Reading the interface of a minibinder for an ESX-1 secretion-associated protein

A tyrosine sits amid the helical binding site of the target, an ESX-1 secretion-associated protein from a Geodermatophilaceae bacterium, offering both a ring to lean on and a hydroxyl for hydrogen bonds. All three helices of a 74-residue minibinder reach it. Every structure and change in binding described here comes from computation, not experiment.

Target sequence: MGAGDEVGVDTTAAERSGTETATLAERYAGISTSFQTEMSLLSDASCNEMPVASGALDYCADVVGQLTALQAHTSTLGASAVTAAADARRTDDEIGTGLASVYAA

Starting binder: SEIKKLIRFADIEEKFIEFLSKAKDKSPKEKKKLLMKALNRKEDELLSDGDEMIEPEKSVLKSFKQFKKKIKKS

Backbone model:
Amino acid sequence: MGAGDEVGVDTTAAERSGTETATLAERYAGISTSFQTEMSLLSDASCNEMPVASGALDYCADVVGQLTALQAHTSTLGASAVTAAADARRTDDEIGTGLASVYAA
Amino acid sequence: SEIKKLIRFADIEEKFIEFLSKAKDKSPKEKKKLLMKALNRKEDELLSDGDEMIEPEKSVLKSFKQFKKKIKKS
């Protein structure tokens, strides 16, 4: 249960959490694309009912704007977690193996 | 936590999208009924127990009311 094993487990768990958060950000990007597609199809199918057709496009614009903001926010959270894990790994390298800064690249 | 809220919102949006994708083979009357049902479910999920809504959720809720009104009148 030495320090070497602790370092690997701690940083791996932190990186996994950040990666899962970044995956959530990609999920939002996919949701935005799919939502646009479905609302456009609905609008096209409703061309004989202009309130539904125009309403679908207005709703689409509002929701896509919010999904974009959420994707960016989630991406920032994930990136911050990964950066924190990388910094922790570099510090451990400086203690254990000297100047292994190339490893962080 | 904030991450749980983000996961929940993604889940809600994906359910909505999937519901609409299954409606593509329906008649216009059936599509409208399913759309209204999907919007009402989405609203219920967004309002459940979350006292503190993030700004994107508040904005989506406002757009809900306008779109639902247009669907009812069509």
């Amino acid at each position: 249960m030495g320090a070497g094993d602790e370092v690997g487990v701690d940083t791996t768990a932190a990186e996994r959490s950040g990666t899962e958060t970044a995956t959530l950000a990609e999920r939002y990007a996919g949701i935005s694309t799919s939502f646009q597609t479905e609302m456009s199809l609905l609008s096209d199918a409703s061309c004989n009912e202009m309130p539904v057709a125009s309403g679908a496009l207005d709703y689409c614009a509002d929701v896509v704007g919010q999904l974009t903001a959420l994707q960016a926010h989630t991406s920032t959270l994930g990136a911050s977690a990964v950066t924190a894990a990388a910094d922790a790994r570099r510090t451990d390298d400086e203690i254990g193996t000297g100047l292994a800064s190339v490893y962080a690249a | 936590s904030e991450i749980k809220k983000l996961i929940r919102f993604a889940d809600i949006e994906e359910k909505f999208i999937e519901f609409l994708s299954k409606a593509k083979d329906k008649s216009p009357k059936e599509k409208k009924k399913l759309l209204m049902k999907a919007l009402n479910r989405k609203e219920d999920e967004l309002l459940s127990d979350g006292d503190e809504m993030i700004e994107p959720e508040k904005s989506v809720l406002k757009s809900f009311k306008q779109f639902k009104k247009k669907i009812k009148k069509s």

That tyrosine is the target's Tyr59. The binder's first helix also runs past target Arg27, Tyr28 and Ile31, and its third past target Gly55, Asp62 and Gln66. Each variant makes one edit to the working design, the best binder so far.

Is the phenylalanine 67 to tyrosine variant going to bind worse? Prediction: no, about equally. Either ring, on the third helix, rests against target Gly55, Ala56 and Tyr59. The added hydroxyl hydrogen-bonds to the backbone of target Val52 without evident benefit, so phenylalanine stays.

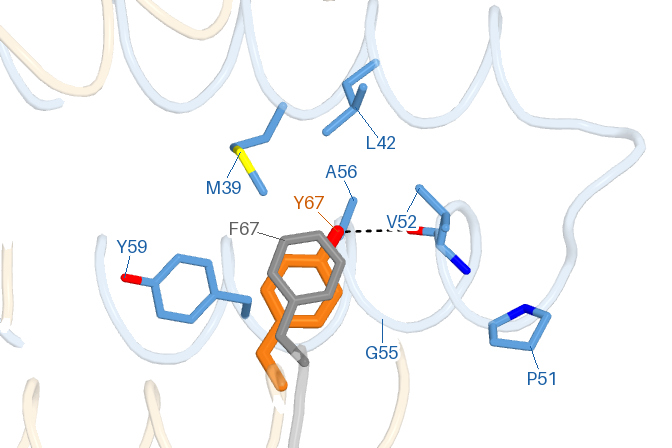
Phenylalanine 67 (gray, old) to tyrosine (orange, new), with target residues including Val52, Gly55, Ala56 and Tyr59 in blue. In every panel, a dashed line is a polar contact in that particular model; the text follows the consensus of the predictions, so the two can differ.

If the binder carried lysine 32 to arginine, would binding get stronger? Prediction: no, it would stay about the same. On the second helix, lysine only grazes target Glu49, whereas arginine forms a salt bridge with it. Competition from water may offset that pairing, and the edit is left behind.

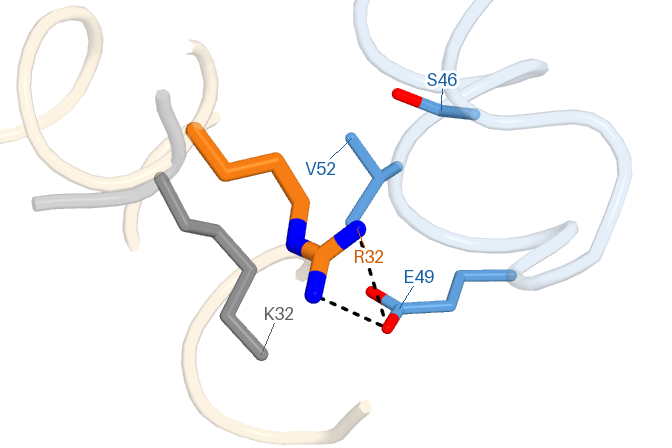
Lysine 32 to arginine, with target Ser46, Glu49 and Val52.

Does lysine 72 to glutamate impair binding? Prediction: no, it improves binding. Neither residue makes steady contact with the target from this third-helix position. Elsewhere, binder Phe67 gains target Leu42 and binder Ile71 gains target Val52, while some contacts with target Tyr59 and Gln66 lapse. The benefit may be indirect, perhaps through charge balance within the lysine-rich helix. Glu72 enters the working design.

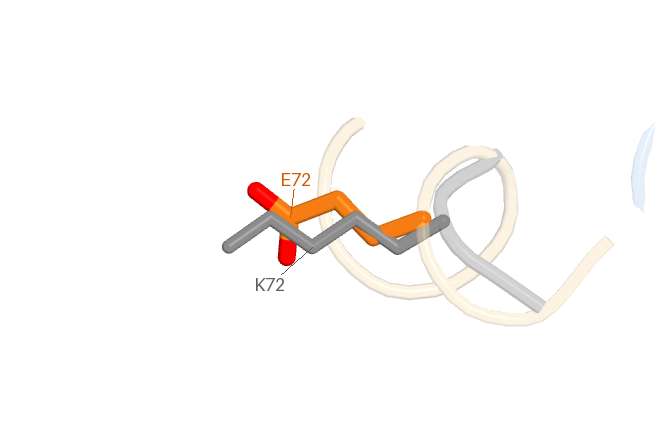
Lysine 72 to glutamate, with no target residue near enough to draw.

How does phenylalanine 64 to aspartate rate for binding? Prediction: very harmful, most likely. The third-helix ring lies against target Tyr59, and with aspartate the complex cannot be modelled reliably. Burying a short, charged side chain against an aromatic ring is probably costly. The edit is dropped.

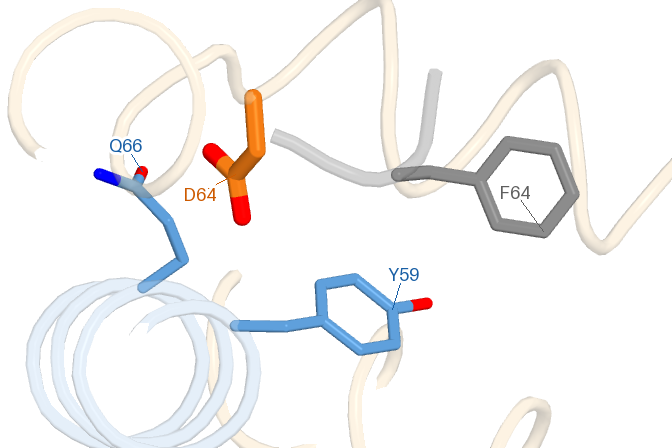
Phenylalanine 64 to aspartate, laid onto the working design's pose, with target Tyr59 and Gln66.

Would proline 56 to valine be a gain or a loss for binding? Prediction: a loss. Both residues touch target Gln66 and Leu70, so the local contacts do not explain it. Proline, which stays, may help set the start of the third helix by restricting the backbone.

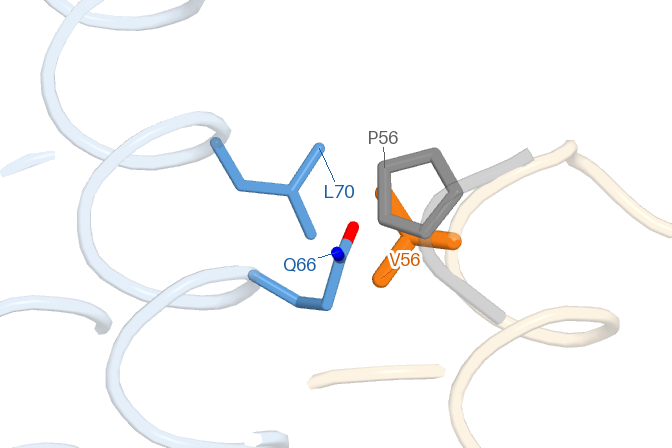
Proline 56 to valine, with target Gln66 and Leu70.

Will the glutamate 14 to leucine variant bind worse? Prediction: yes, far worse. From the first helix, glutamate forms a salt bridge with target Arg27 and leans on target Ile31. Leucine has no charge to offer the arginine and scarcely reaches either residue. The working design keeps glutamate.

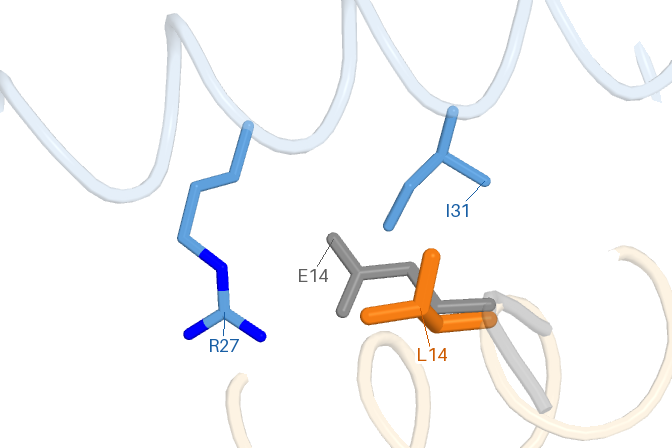
Glutamate 14 to leucine, with target Arg27 and Ile31.

With isoleucine 71 to methionine, would binding strengthen? Prediction: no, it would weaken instead. Both side chains meet target Val52 from the end of the third helix, though binder Phe67 loses target Leu42. Flexible methionine may make a less settled fit, and isoleucine is retained.

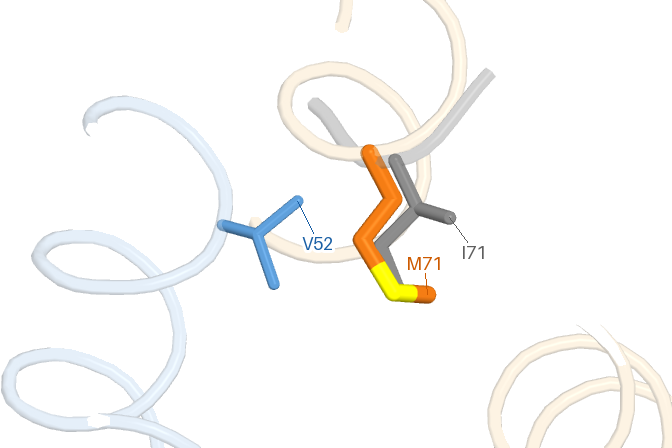
Isoleucine 71 to methionine, with target Val52.

Does glutamate 14 to lysine impair binding? Prediction: yes, severely. The salt bridge to target Arg27 disappears, and lysine only brushes target Ile31. Since both a neutral and a positive replacement fare badly, the negative charge is probably what matters here. Glutamate again stays.

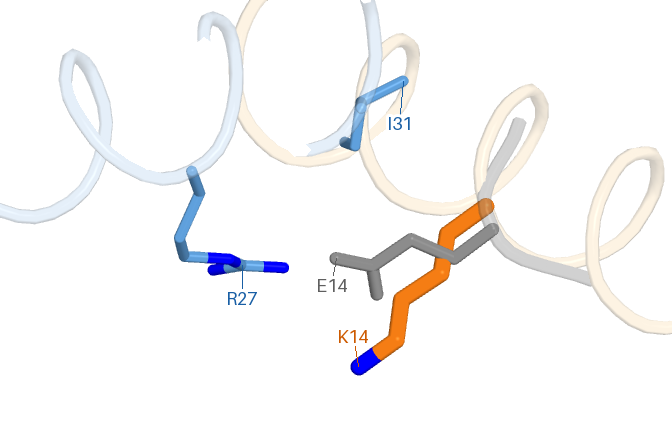
Glutamate 14 to lysine, with target Arg27 and Ile31.

How should serine 63 to methionine be rated for binding? Prediction: harmful, most likely. Serine, midway along the third helix, fits against target Tyr59 and Asp62. Methionine also reaches target Gln66, but binder Val60, Phe67 and Ile71 lose contacts. The bulkier side chain may nudge the helix out of place, so reaching further need not help. Serine remains.

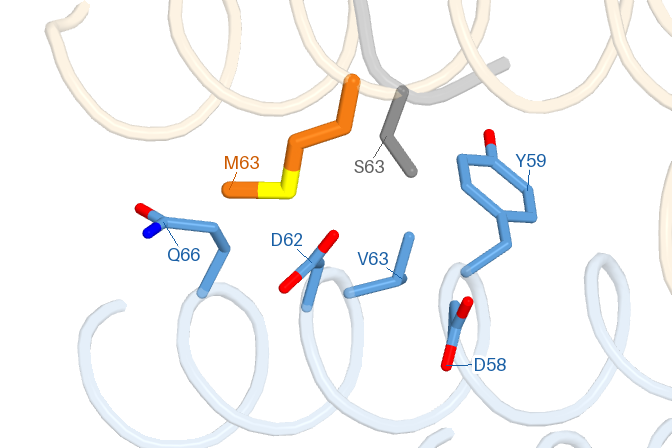
Serine 63 to methionine, with target Tyr59, Asp62, Val63 and Gln66.

Is phenylalanine 67 to isoleucine a gain or a loss for binding? Prediction: a loss. In the working design the ring spans target Met39, Leu42, Gly55, Ala56 and Tyr59. Isoleucine holds only Gly55 and Tyr59 of these, apparently filling the space less well, and is set aside.

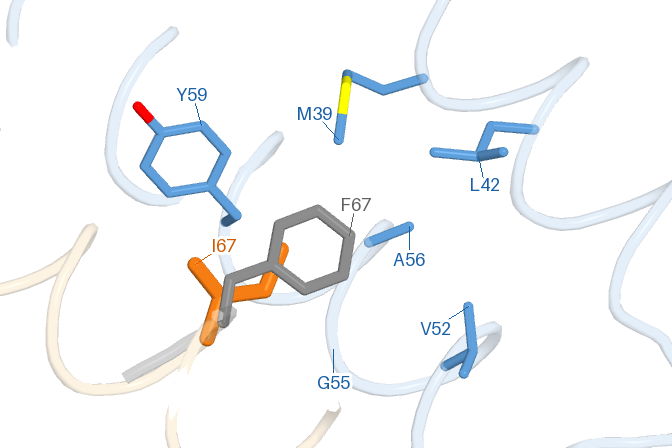
Phenylalanine 67 to isoleucine, with target Met39, Leu42, Gly55, Ala56 and Tyr59.

Is the leucine 6 to alanine variant going to bind worse? Prediction: yes, worse. This first-helix position keeps its backbone hydrogen bond to target Tyr28, but alanine's methyl group no longer nestles against that residue. The lost nonpolar contact is the likely cost, and leucine is kept.

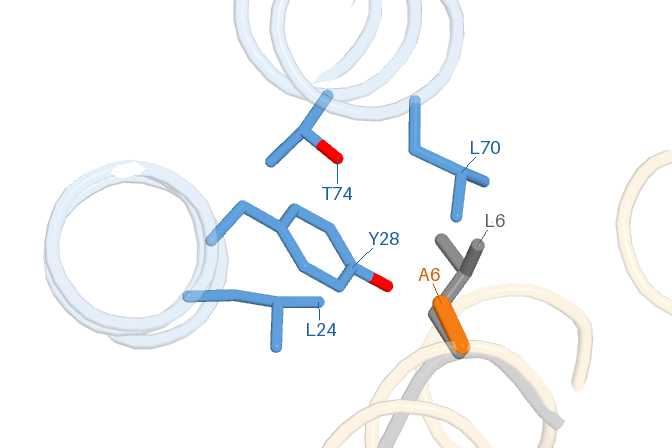
Leucine 6 to alanine, with target Leu24, Tyr28, Leu70 and Thr74.

If the binder carried phenylalanine 67 to threonine, would binding get stronger? Prediction: no, it would weaken greatly. Like isoleucine, threonine gives up target Met39, Leu42 and Ala56. It is also smaller and polar, which may explain the steeper fall in these largely nonpolar surroundings. The edit goes no further.

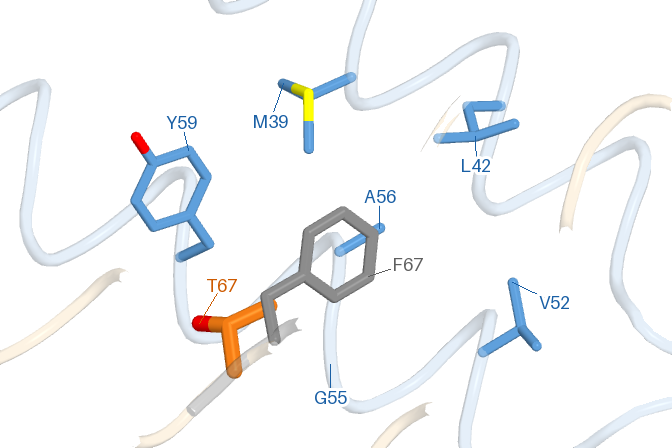
Phenylalanine 67 to threonine, with target Met39, Leu42, Gly55, Ala56 and Tyr59.

Does phenylalanine 64 to leucine impair binding? Prediction: no, it improves binding. Leucine preserves the contact with target Tyr59. Around it, binder Phe16 gains target Met39 and Tyr59, and binder Glu13 gains target Ile31, although binder Leu20 and Phe67 shed some contacts. Taken with the aspartate variant, this suggests that the position needs a nonpolar group, and that a more compact one lets its neighbours settle. Leu64 joins Glu72 in the working design.

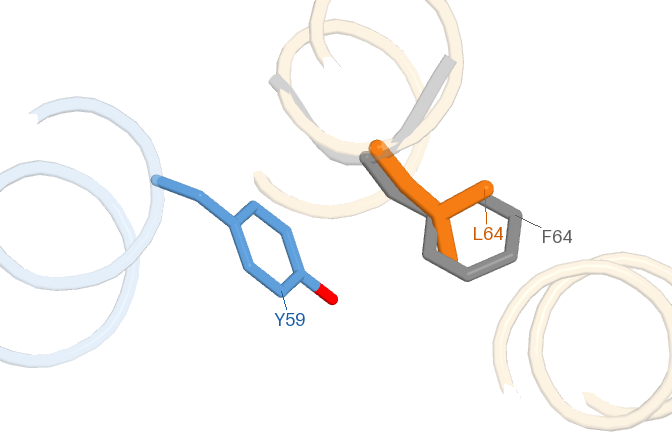
Phenylalanine 64 to leucine, with target Tyr59.

How does leucine 47 to glutamate rate for binding? Prediction: neutral, most likely. This second-helix position has no lasting target contact with either side chain, which presumably explains why it accepts such different chemistry. The working design is unchanged.

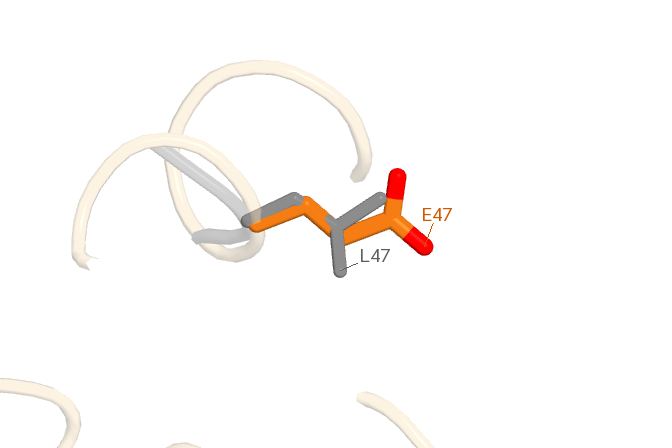
Leucine 47 to glutamate, with no target residue near enough to draw.

Would phenylalanine 67 to leucine be a gain or a loss for binding? Prediction: neither one. Leucine matches the ring's present contacts with target Gly55, Ala56 and Tyr59. It branches further from the backbone than isoleucine or threonine, which may suit both the helix and this surface, though those variants lack Leu64 and are not directly comparable. Phenylalanine stays.

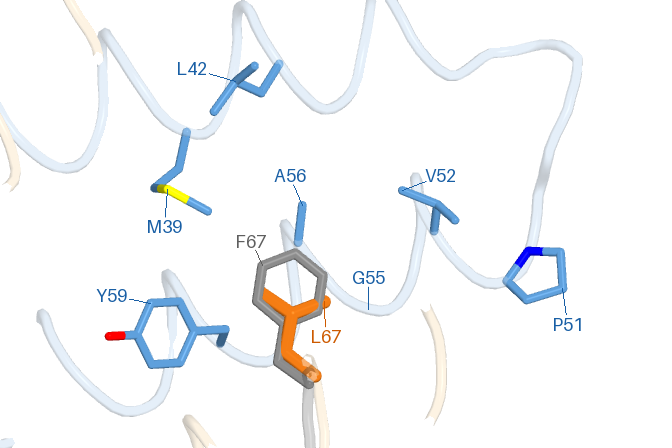
Phenylalanine 67 to leucine, with target Leu42, Gly55, Ala56 and Tyr59.

Will the serine 21 to glutamate variant bind worse? Prediction: no, about equally. Serine, late in the first helix, hardly meets target Glu38. Glutamate lies against it but brings like charges together, so contact and repulsion may cancel. The edit is not adopted.

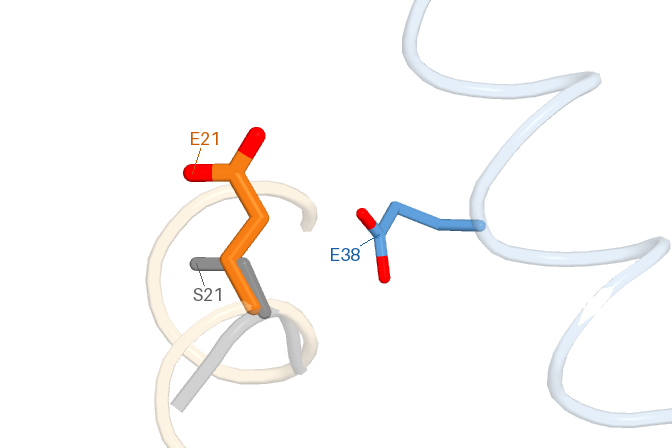
Serine 21 to glutamate, with target Glu38.

With aspartate 11 to glycine, would binding strengthen? Prediction: no, it would stay about the same. This first-helix position loses its salt bridge to target Arg27, which glycine only skims. Binder Glu14 appears to be that arginine's more important partner, a reminder that salt bridges differ in value. Aspartate remains.

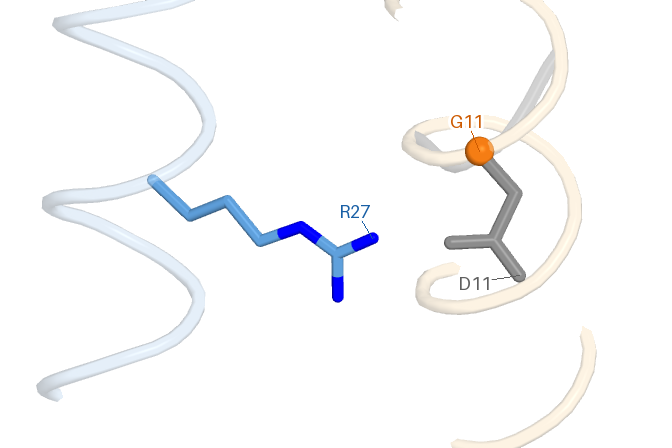
Aspartate 11 to glycine, with target Arg27.

Does phenylalanine 9 to tyrosine impair binding? Prediction: no, binding is left intact. The first-helix ring keeps target Leu70 and trades target Tyr28 for target Leu67. The exchange seems even, and the edit is not carried forward.

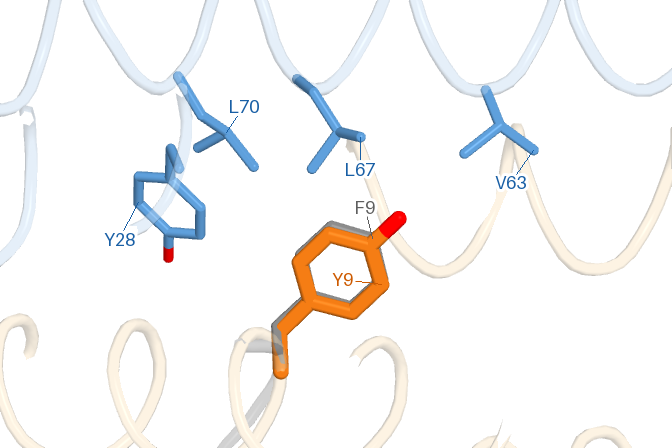
Phenylalanine 9 to tyrosine, with target Tyr28, Val63, Leu67 and Leu70.

How should phenylalanine 19 to isoleucine be rated for binding? Prediction: neutral, most likely. Neither side chain steadily engages the target from this first-helix position, so the interface probably feels little of the swap. Phenylalanine is retained.

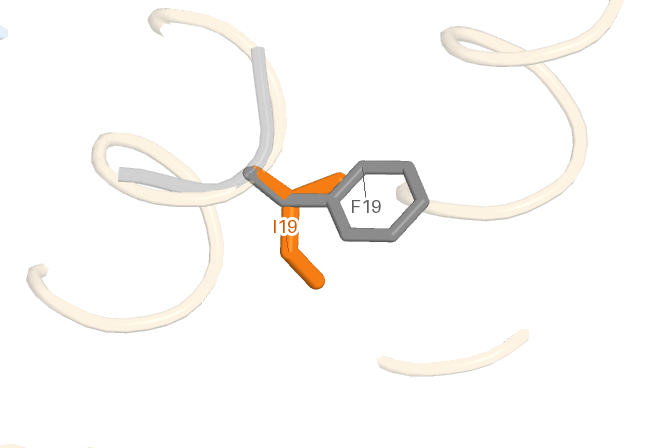
Phenylalanine 19 to isoleucine, with no target residue near enough to draw.

The best design overall carries lysine 72 to glutamate and phenylalanine 64 to leucine. It is predicted to bind far better than the start, with a confidently modelled interface.

Final binder: SEIKKLIRFADIEEKFIEFLSKAKDKSPKEKKKLLMKALNRKEDELLSDGDEMIEPEKSVLKSLKQFKKKIEKS

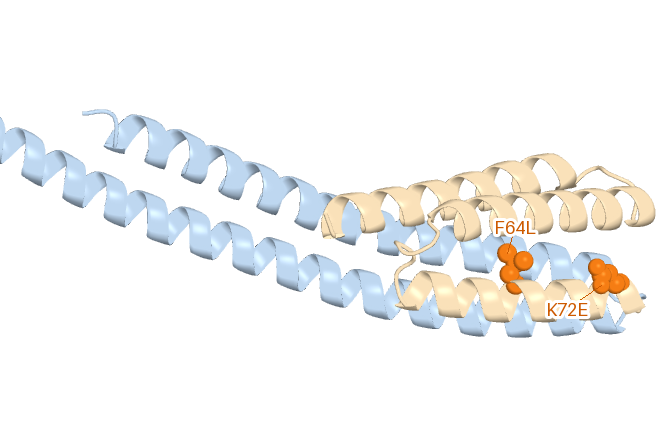
The final complex, with the target pale blue, the binder pale orange and its edited side chains, Leu64 and Glu72, as orange spheres.

For this target, the predictions favor nonpolar cover around its Tyr59: leucine at binder position 64, and phenylalanine, tyrosine or leucine at 67, also reaching target Gly55 and Ala56. Along the same binder helix they prefer proline at 56, a small serine at 63, isoleucine at 71 and, away from the interface, glutamate over lysine at 72. On the first helix they favor glutamate at 14 to pair with target Arg27, and leucine at 6 against target Tyr28.

Binder positions 9, 11, 19, 21, 32 and 47 tolerate the single replacement tried at each. The largest predicted losses come from removing or reversing the charge at 14, placing aspartate at 64 or placing threonine at 67. The predictions also advise against alanine at 6, valine at 56, isoleucine at 67 and methionine at 63 or 71.